A histidine on a helix near the N-terminus of the target, a Fic family protein from Megasphaera, lies where the CDR2 and CDR3 loops of the starting nanobody meet. All structures and outcomes here are a structural model's predictions, plausible but untested.

Target sequence: MMPLEEKITLFHQIWQTLSDFEKNDWREEFRIRFTCDSTSLDGSPLTLLDVKMVLIDGIIPREMRVPDYESVRGHDRAWNFVRGRAKAGIPLTEGLIKDLHRLVVPLAKTAGTYREQAARIRGSQAAFPAGEDIGRLMKDLINRMDRDEISNPLEKAVRLHGEFSKIQPFLSGNGKTARLLTNYTLLERGYPPISIKSSHQEAYFQALEAYVVKGDELPLYQFLKGCMEERLDEFIAMYGKSYRDFFGTSCKEGAP

Starting nanobody: EVQLVESGGGLVKPGGSLRLSCAASGFRSGIYGRFWFRQAPGKEREFVSAIFWFGETNYADSVKGRFTISRDNAKNSLYLQMNSLRAEDTAVYYCVTKRIGVYFDDQYWGQGTLVTVSS

Predicted structure:
């Protein structure tokens, strides 16, 4: 089994050989997949086909409810925002997170505003901070992320995801916001983005619970690593022959 | 803004050696791949060699075993050691730096340095 860093390097080596069409096809596939997966984790009933119809074809499926439509559109706008900020090198700030949240829950009265109410997650043993503490906790989190020069991008993304989830700073939309911030952290450092399939929901929530309740980041790290490896392995299988033809032999032959 | 300046090109006899250097400045946050490309007169640009941020290297088949890419991260310098040079290696050699990421298309090219291999 190839180590993750070697898979990421091979991915980028192959990526350099792709046409603009192939790169754009990959970007659109991820856009649709990520939007579908992330909204499904928060309860959206929409299928991948429904999301494709809305985002690509510009068609509203016959029985789609307004909140489901707005959730998909909001998540897509938030994804565009994340990609643009990562490209521009914009630092992570409370303002960026609040702006992102406004896109995620555009119909909510509390969009972009930290909660004042108590937080509770069904099925979780976590006790969440009081609303009056949110501002301080978010400021502290952002300062820690800004000062972390040692963690690799996945470790940093896992920590941001887990710590954000421990705080639950908004009344709703925290899950989607955390997943978007995870990808912001990955993209900023050249790592490929990830999507958490709803079929992996149980493992995801168990890993997140271990982080939030016990402070154990390893299960979440291993889970997100697995999500990344799944997409990398699929990509390498699909495009790896073209890479071999372009460069000849394996990138691991070693000699300069 | 990323700036790349090549040096070390010149005239050399077949079988000879040259070492190209590329001084880089202006890197911003992010991860960059470092590349050498070349363009012979009347031909399209072609890939020569790459080094990625984990240190993994690639070479075009036509130069494998003869050319060695290396870098000095402390100096932001990229090198190409060219041995056993052939007439076919005559080209303008470009230092290229590309920001790594699926949504990033930033790439920077130096002005090029001419390598001529002839008797």
């Amino acid at each position: 089994m190839m180590p993750l860093e070697e898979k990421i390097t091979l991915f980028h080596q192959i990526w350099q050989t792709l046409s603009d069409f192939e790169k754009n096809d990959w970007r659109e596939e991820f856009r649709i997949r990520f939007t579908c997966d992330s909204t499904s984790l928060d309860g959206s009933p929409l299928t991948l086909l429904d999301v494709k119809m809305v985002l690509i074809d510009g068609i509203i499926p016959r029985e789609m409810r307004v909140p489901d439509y707005e959730s998909v559109r909001g998540h897509d706008r938030a994804w565009n925002f994340v990609r643009g900020r990562a490209k521009a090198g914009i630092p992570l700030t409370e303002g960026l997170i609040k702006d992102l949240h406004r896109l995620v829950v555009p119909l909510a009265k509390t969009a972009g505003t930290y909660r004042e109410q108590a937080a509770r997650i069904r099925g979780s043993q976590a006790a969440f901070p009081a609303g009056e503490d949110i501002g301080r906790l978010m400021k502290d989190l952002i300062n820690r992320m800004d000062r972390d020069e040692i963690s690799n991008p996945l470790e940093k993304a896992v920590r941001l995801h887990g710590e954000f989830s421990k705080i639950q700073p908004f009344l709703s939309g925290n899950g989607k916001t955390a997943r978007l911030l995870t990808n912001y952290t990955l993209l900023e450092r050249g790592y490929p983005p990830i999507s958490i399939k709803s079929s992996h929901q149980e493992a995801y929530f168990q890993a997140l619970e271990a982080y939030v309740v016990k402070g154990d980041e390893l299960p979440l790290y291993q889970f997100l690593k697995g999500c990344m490896e799944e997409r990398l392995d699929e990509f390498i299988a699909m495009y790896g022959k073209s890479y071999r033809d372009f460069f000849g032999t394996s990138c691991k032959e070693g000699a300069p | 803004e990323v700036q790349l300046v090549e040096s070390g090109g010149g005239l050399v006899k077949p079988g000879g050696s040259l070492r190209l250097s590329c001084a880089a400045s202006g890197f911003r946050s992010g991860i960059y791949g470092r590349f050498w490309f070349r363009q012979a007169p009347g031909k399209e640009r072609e890939f020569v060699s790459a080094i990625f941020w984990f240190g993994e290297t690639n070479y075009a088949d036509s130069v494998k075993g003869r050319f060695t890419i290396s870098r000095d991260n402390a100096k932001n310098s990229l090198y190409l050691q060219m041995n056993s040079l052939r007439a076919e290696d005559t080209a303008v050699y470009y230092c290229v730096t590309k920001r790594i990421g699926v949504y990033f298309d930033d790439q920077y090219w130096g002005q090029g340095t001419l390598v001529t291999v002839s008797s």

Numbering is sequential along each chain, with no antibody scheme applied. The histidine is target H12, touched by binder F52 and I100. Each candidate is built on the template, the best design so far, and compared with it.

## Candidate 1: I31L

I31L, in CDR1, leaves predicted binding about the same. The isoleucine rests against target R189, while the leucine lies against neighboring G190 and Y191. Moving the branch point of this hydrophobic side chain seems to trade one contact for a comparable one. The template keeps I31.

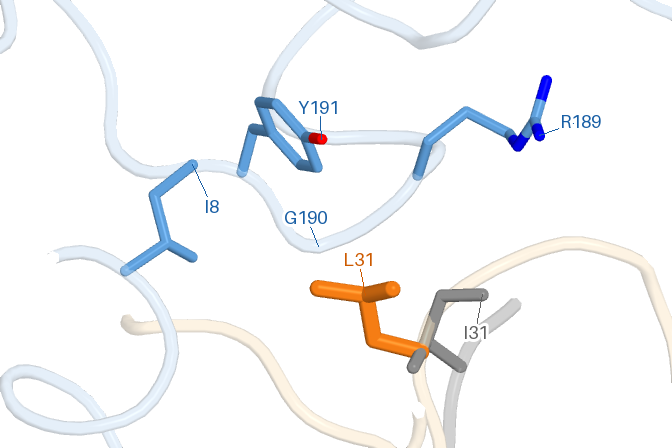
I31L beside target R189, G190 and Y191, with the old side chain in gray, the new one in orange and target residues in blue. Throughout, dashed lines are the polar contacts of just the one model drawn; some don't hold up in repeat predictions, and the text doesn't count them.

## Candidate 2: S29T and W53Y

Together, S29T in CDR1 and W53Y in CDR2 are predicted to improve binding. Binder S29 has no stable partner, but threonine, with its extra methyl group, reaches target E188. Binder W53 only grazes target Y191, and the tyrosine makes no lasting contact. Elsewhere, binder N58 gains contact with target F247.

The added packing may explain the gain, though neither change is tested alone. Both enter the template.

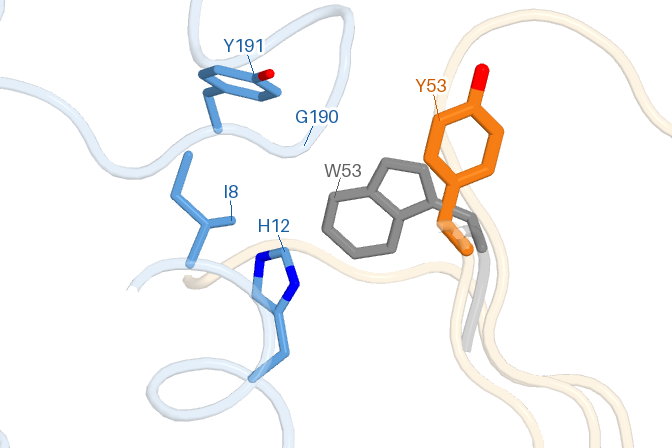
W53Y with target I8, H12, G190 and Y191.

## Candidate 3: G30H

With G30H in CDR1, the nanobody is predicted to bind more weakly. The glycine brushes target E188 and R189, whereas the histidine finds no steady partner, and binder I31 slips from target G190 to R189. The loop may need glycine's small size or backbone freedom. G30 stays.

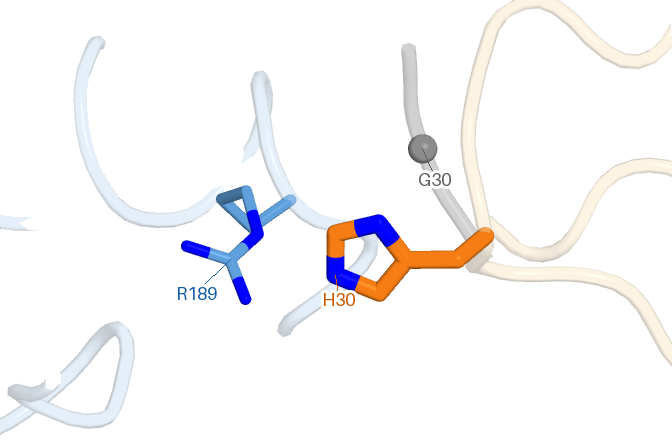
G30H near target R189, with the old binder superimposed on the new pose.

## Candidate 4: F54D and F104Y

The pairing of F54D in CDR2 and F104Y in CDR3 comes out behind in the prediction. Binder F54 lies against target E5, while the aspartate instead hydrogen-bonds to target T9. Binder F104 covers target A86, K87 and L187. The tyrosine still packs against K87 and bonds to the L187 backbone, but binder R99 loses its hydrogen bond to the target A86 backbone.

The new polar contacts may not repay the lost packing, though the cost cannot be assigned to either change. Neither is kept.

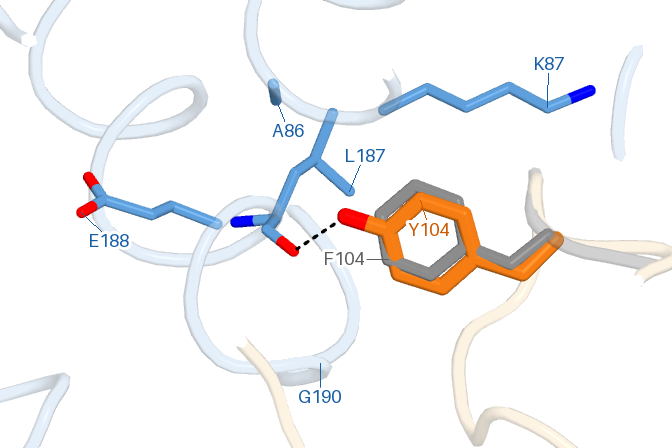
F104Y among target A86, K87 and L187.

## Candidate 5: E56T

E56T, in CDR2, is predicted to make the nanobody bind more tightly. The glutamate has a hydrogen bond to target T9 and a salt bridge to target K252, but it also sits near the negative charge of target E6. Threonine gives up those bonds and nestles against target T9 and S250. Binder F35 also gains contact with target F247, and binder F37 and F47 with target F246.

Relief of charge repulsion, along with the added packing, probably outweighs the lost bonds. T56 joins the template.

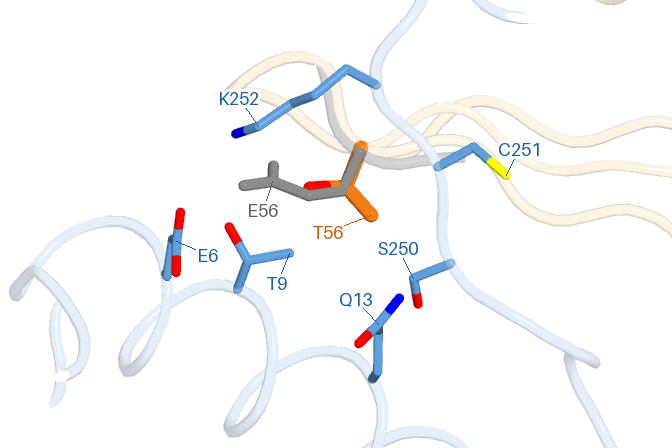
E56T with target E6, T9, S250 and K252.

## Candidate 6: F54G and F104L

Combining F54G and F104L is predicted to impair binding. In this template the ring of binder F54 spans target E5, I8 and Y191, and glycine leaves that patch uncovered. Leucine at binder position 104 holds on to target K87 but loses A86 and L187. Both changes remove aromatic surface, so either could be responsible. The template is unchanged.

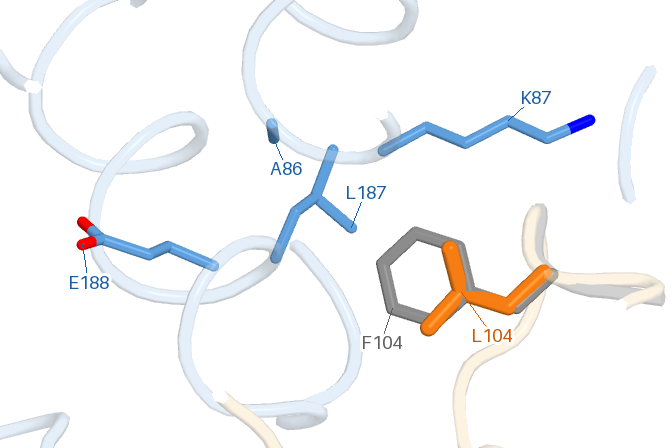
F104L beside target A86, K87 and L187.

## Candidate 7: G30H

G30H, now on the template carrying T56, comes out behind in the prediction. The histidine only skims target E188. Binder T29 loses its contact with that glutamate, and binder R28 its hydrogen bond to the target A88 backbone. The details differ from candidate 3, but both suggest that histidine disturbs CDR1 and offers little in return. Glycine is retained.

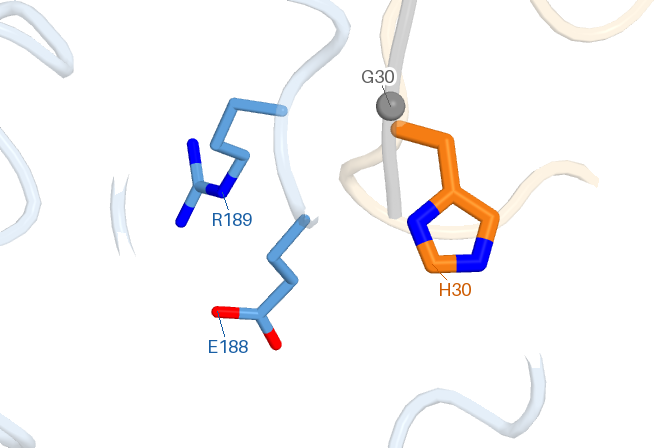
G30H next to target E188 and R189.

## Candidate 8: F54M and T56S

The candidate with F54M and T56S, both in CDR2, is predicted to bind far more weakly. Methionine makes only glancing contact with target E5 and T9, in place of the ring's packing against E5, I8 and Y191. Serine hydrogen-bonds to target Q13 but lacks threonine's contacts with T9 and S250. Binder T29, F35 and F37 lose contacts too.

A flexible chain may be a poor substitute for a flat ring, and the missing methyl group may add to the cost. Both changes are dropped.

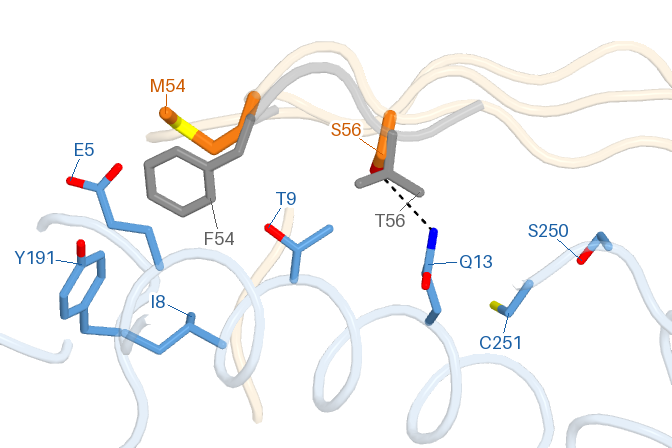
F54M and T56S with target E5, I8, T9, Q13, Y191 and S250.

## Candidate 9: F52W

F52W, in CDR2, comes out ahead in the prediction. The phenylalanine already touches target T9, H12, Q13 and F247. Tryptophan keeps all of these and extends to Q16, farther along the same helix. The broader ring likely covers this helical face more fully, enough to offset the lost contact between binder F37 and target F246. W52 is carried forward.

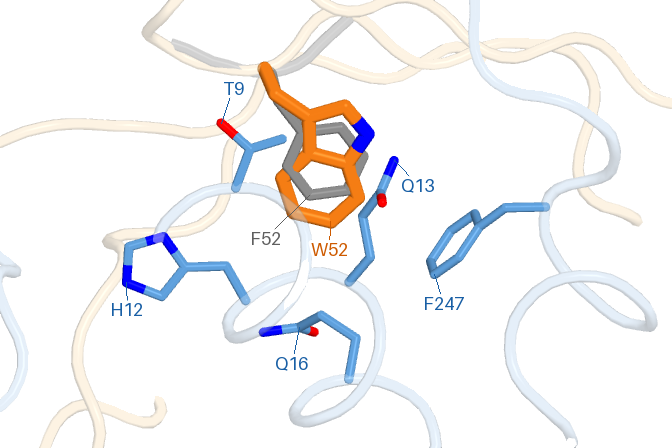
F52W against target T9, H12, Q13, Q16 and F247.

## Candidate 10: W52F and N58H

Reverting with W52F while adding N58H, also in CDR2, is predicted to impair binding severely. The smaller ring at binder position 52 no longer reaches target T9. Binder N58 hydrogen-bonds to target Q13, S250 and the F247 backbone. Histidine retains only the Q13 bond, although it lies against target Y243 and F247. Binder I51 and G55 also lose target E253, and binder T56 loses target S250.

The reversion probably costs something, given candidate 9, and histidine may further loosen the hold on the target's C-terminal loop. The template keeps W52 and N58.

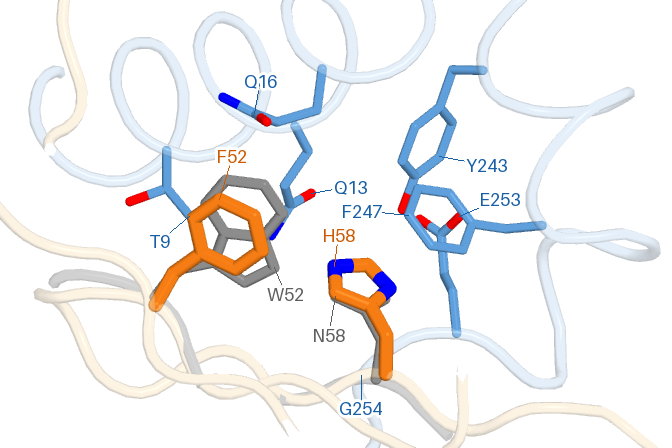
W52F and N58H with target T9, Q13, Q16, Y243, F247 and E253.

## Candidate 11: N58Y

On its own, N58Y falls far behind in the prediction. Tyrosine still bonds to target Q13 and touches F247, but the hydrogen bonds to target S250 and the F247 backbone disappear, and the nanobody shifts. Binder I51, G55 and T56 lose the same contacts as in candidate 10.

Asparagine's compact amide can both donate and accept hydrogen bonds, and it appears to link the target's helix and C-terminal loop in a way neither ring can. N58 remains.

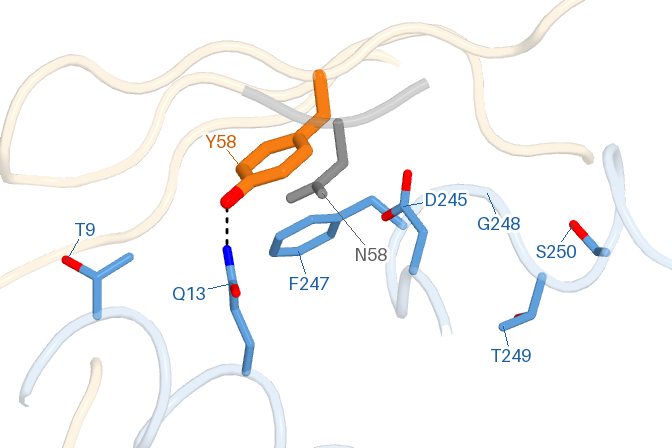
N58Y among target Q13, F247 and S250.

## Candidate 12: F54P

F54P is predicted to impair binding. Proline hardly reaches target T9 and abandons the patch formed by E5, I8 and Y191, while binder I31 loses target G190. Proline may also constrain the loop, but lost ring packing is common to every replacement at this position and is the simpler explanation. The template keeps F54.

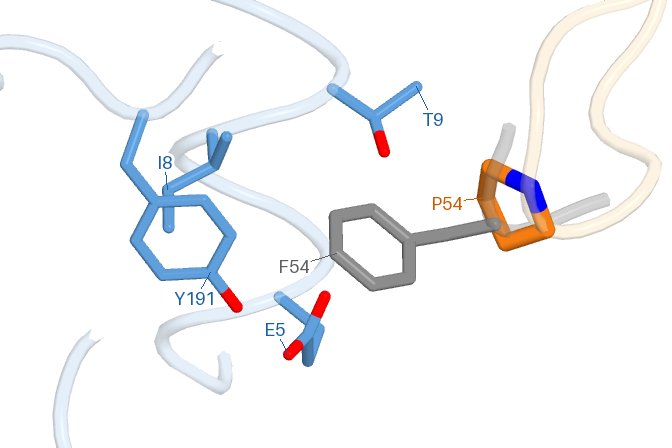
F54P with target E5, I8, T9 and Y191.

## Candidate 13: F104Q

Predicted binding is essentially unchanged by F104Q in CDR3. Glutamine touches target K87 but not A86 or L187, and binder R99 loses its bond to the target A86 backbone. Those contacts therefore seem dispensable, which points to the loss of binder F54 as the likelier cause in candidates 4 and 6. With no gain, the change is not adopted.

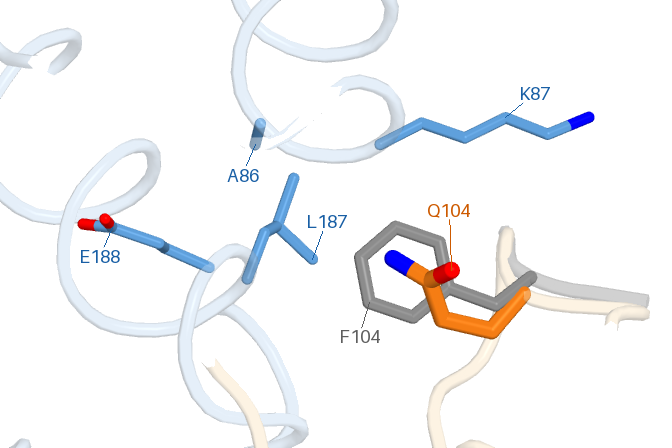
F104Q beside target A86, K87 and L187.

## Candidate 14: G55K

The nanobody carrying G55K in CDR2 is predicted to bind more weakly. The backbone hydrogen bond between this position and target E253 survives, but the lysine gains no salt bridge. Binder framework residue R71 loses its own salt bridge to E253, and binder I31 loses target G190. Lysine may repel R71 or strain a turn suited to glycine. G55 stays.

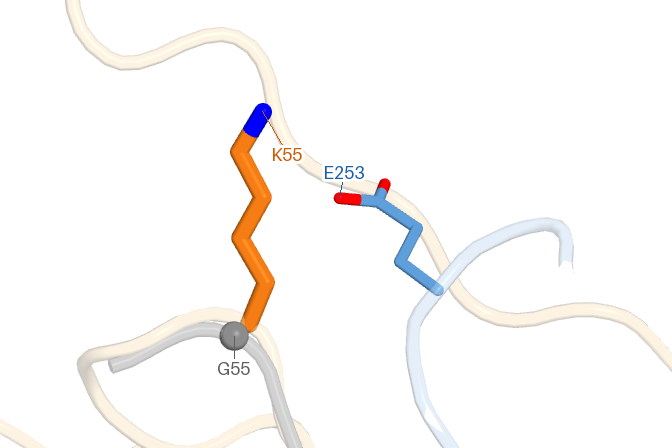
G55K next to target E253.

## The final design

The best design is candidate 9, which carries S29T, F52W, W53Y and E56T. It is predicted to bind far more tightly than the starting nanobody.

Final sequence: EVQLVESGGGLVKPGGSLRLSCAASGFRTGIYGRFWFRQAPGKEREFVSAIWYFGTTNYADSVKGRFTISRDNAKNSLYLQMNSLRAEDTAVYYCVTKRIGVYFDDQYWGQGTLVTVSS

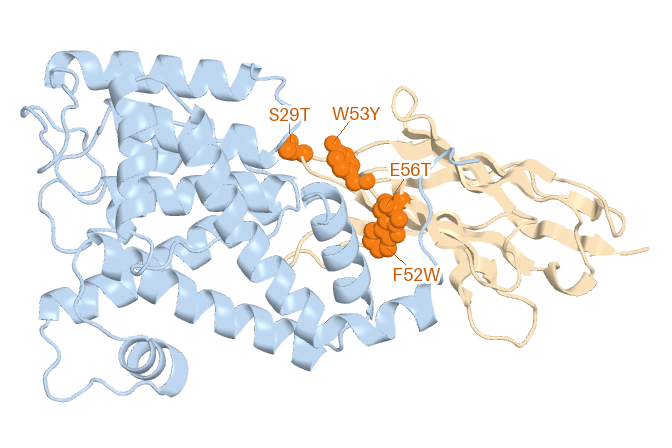
The final complex, with the target in pale blue, the binder in pale orange and side chains that differ from the start as orange spheres.

## What this target wants

The predictions favor a CDR2 that joins the target's N-terminal helix to its C-terminal loop. That means a broad aromatic at binder position 52, with tryptophan ahead of phenylalanine, and a phenylalanine at 54 over target E5, I8 and Y191. Neutral threonine suits binder position 56, and asparagine at 58 supplies hydrogen bonds to target Q13, F247 and S250. Binder T29 and Y53 are favored as a pair.

In CDR3, binder V102 sits against target F11, W15 and W26, and binder Y103 against target R27, W79, R83 and L187. Neither is varied, so their importance is inferred from contacts alone. Binder position 104 tolerates glutamine, and position 31 in CDR1 tolerates leucine.

On the binder, the predictions argue against removing the ring at 54, placing a ring at 58, keeping glutamate at 56 near target E6, or replacing G30 with histidine or G55 with lysine.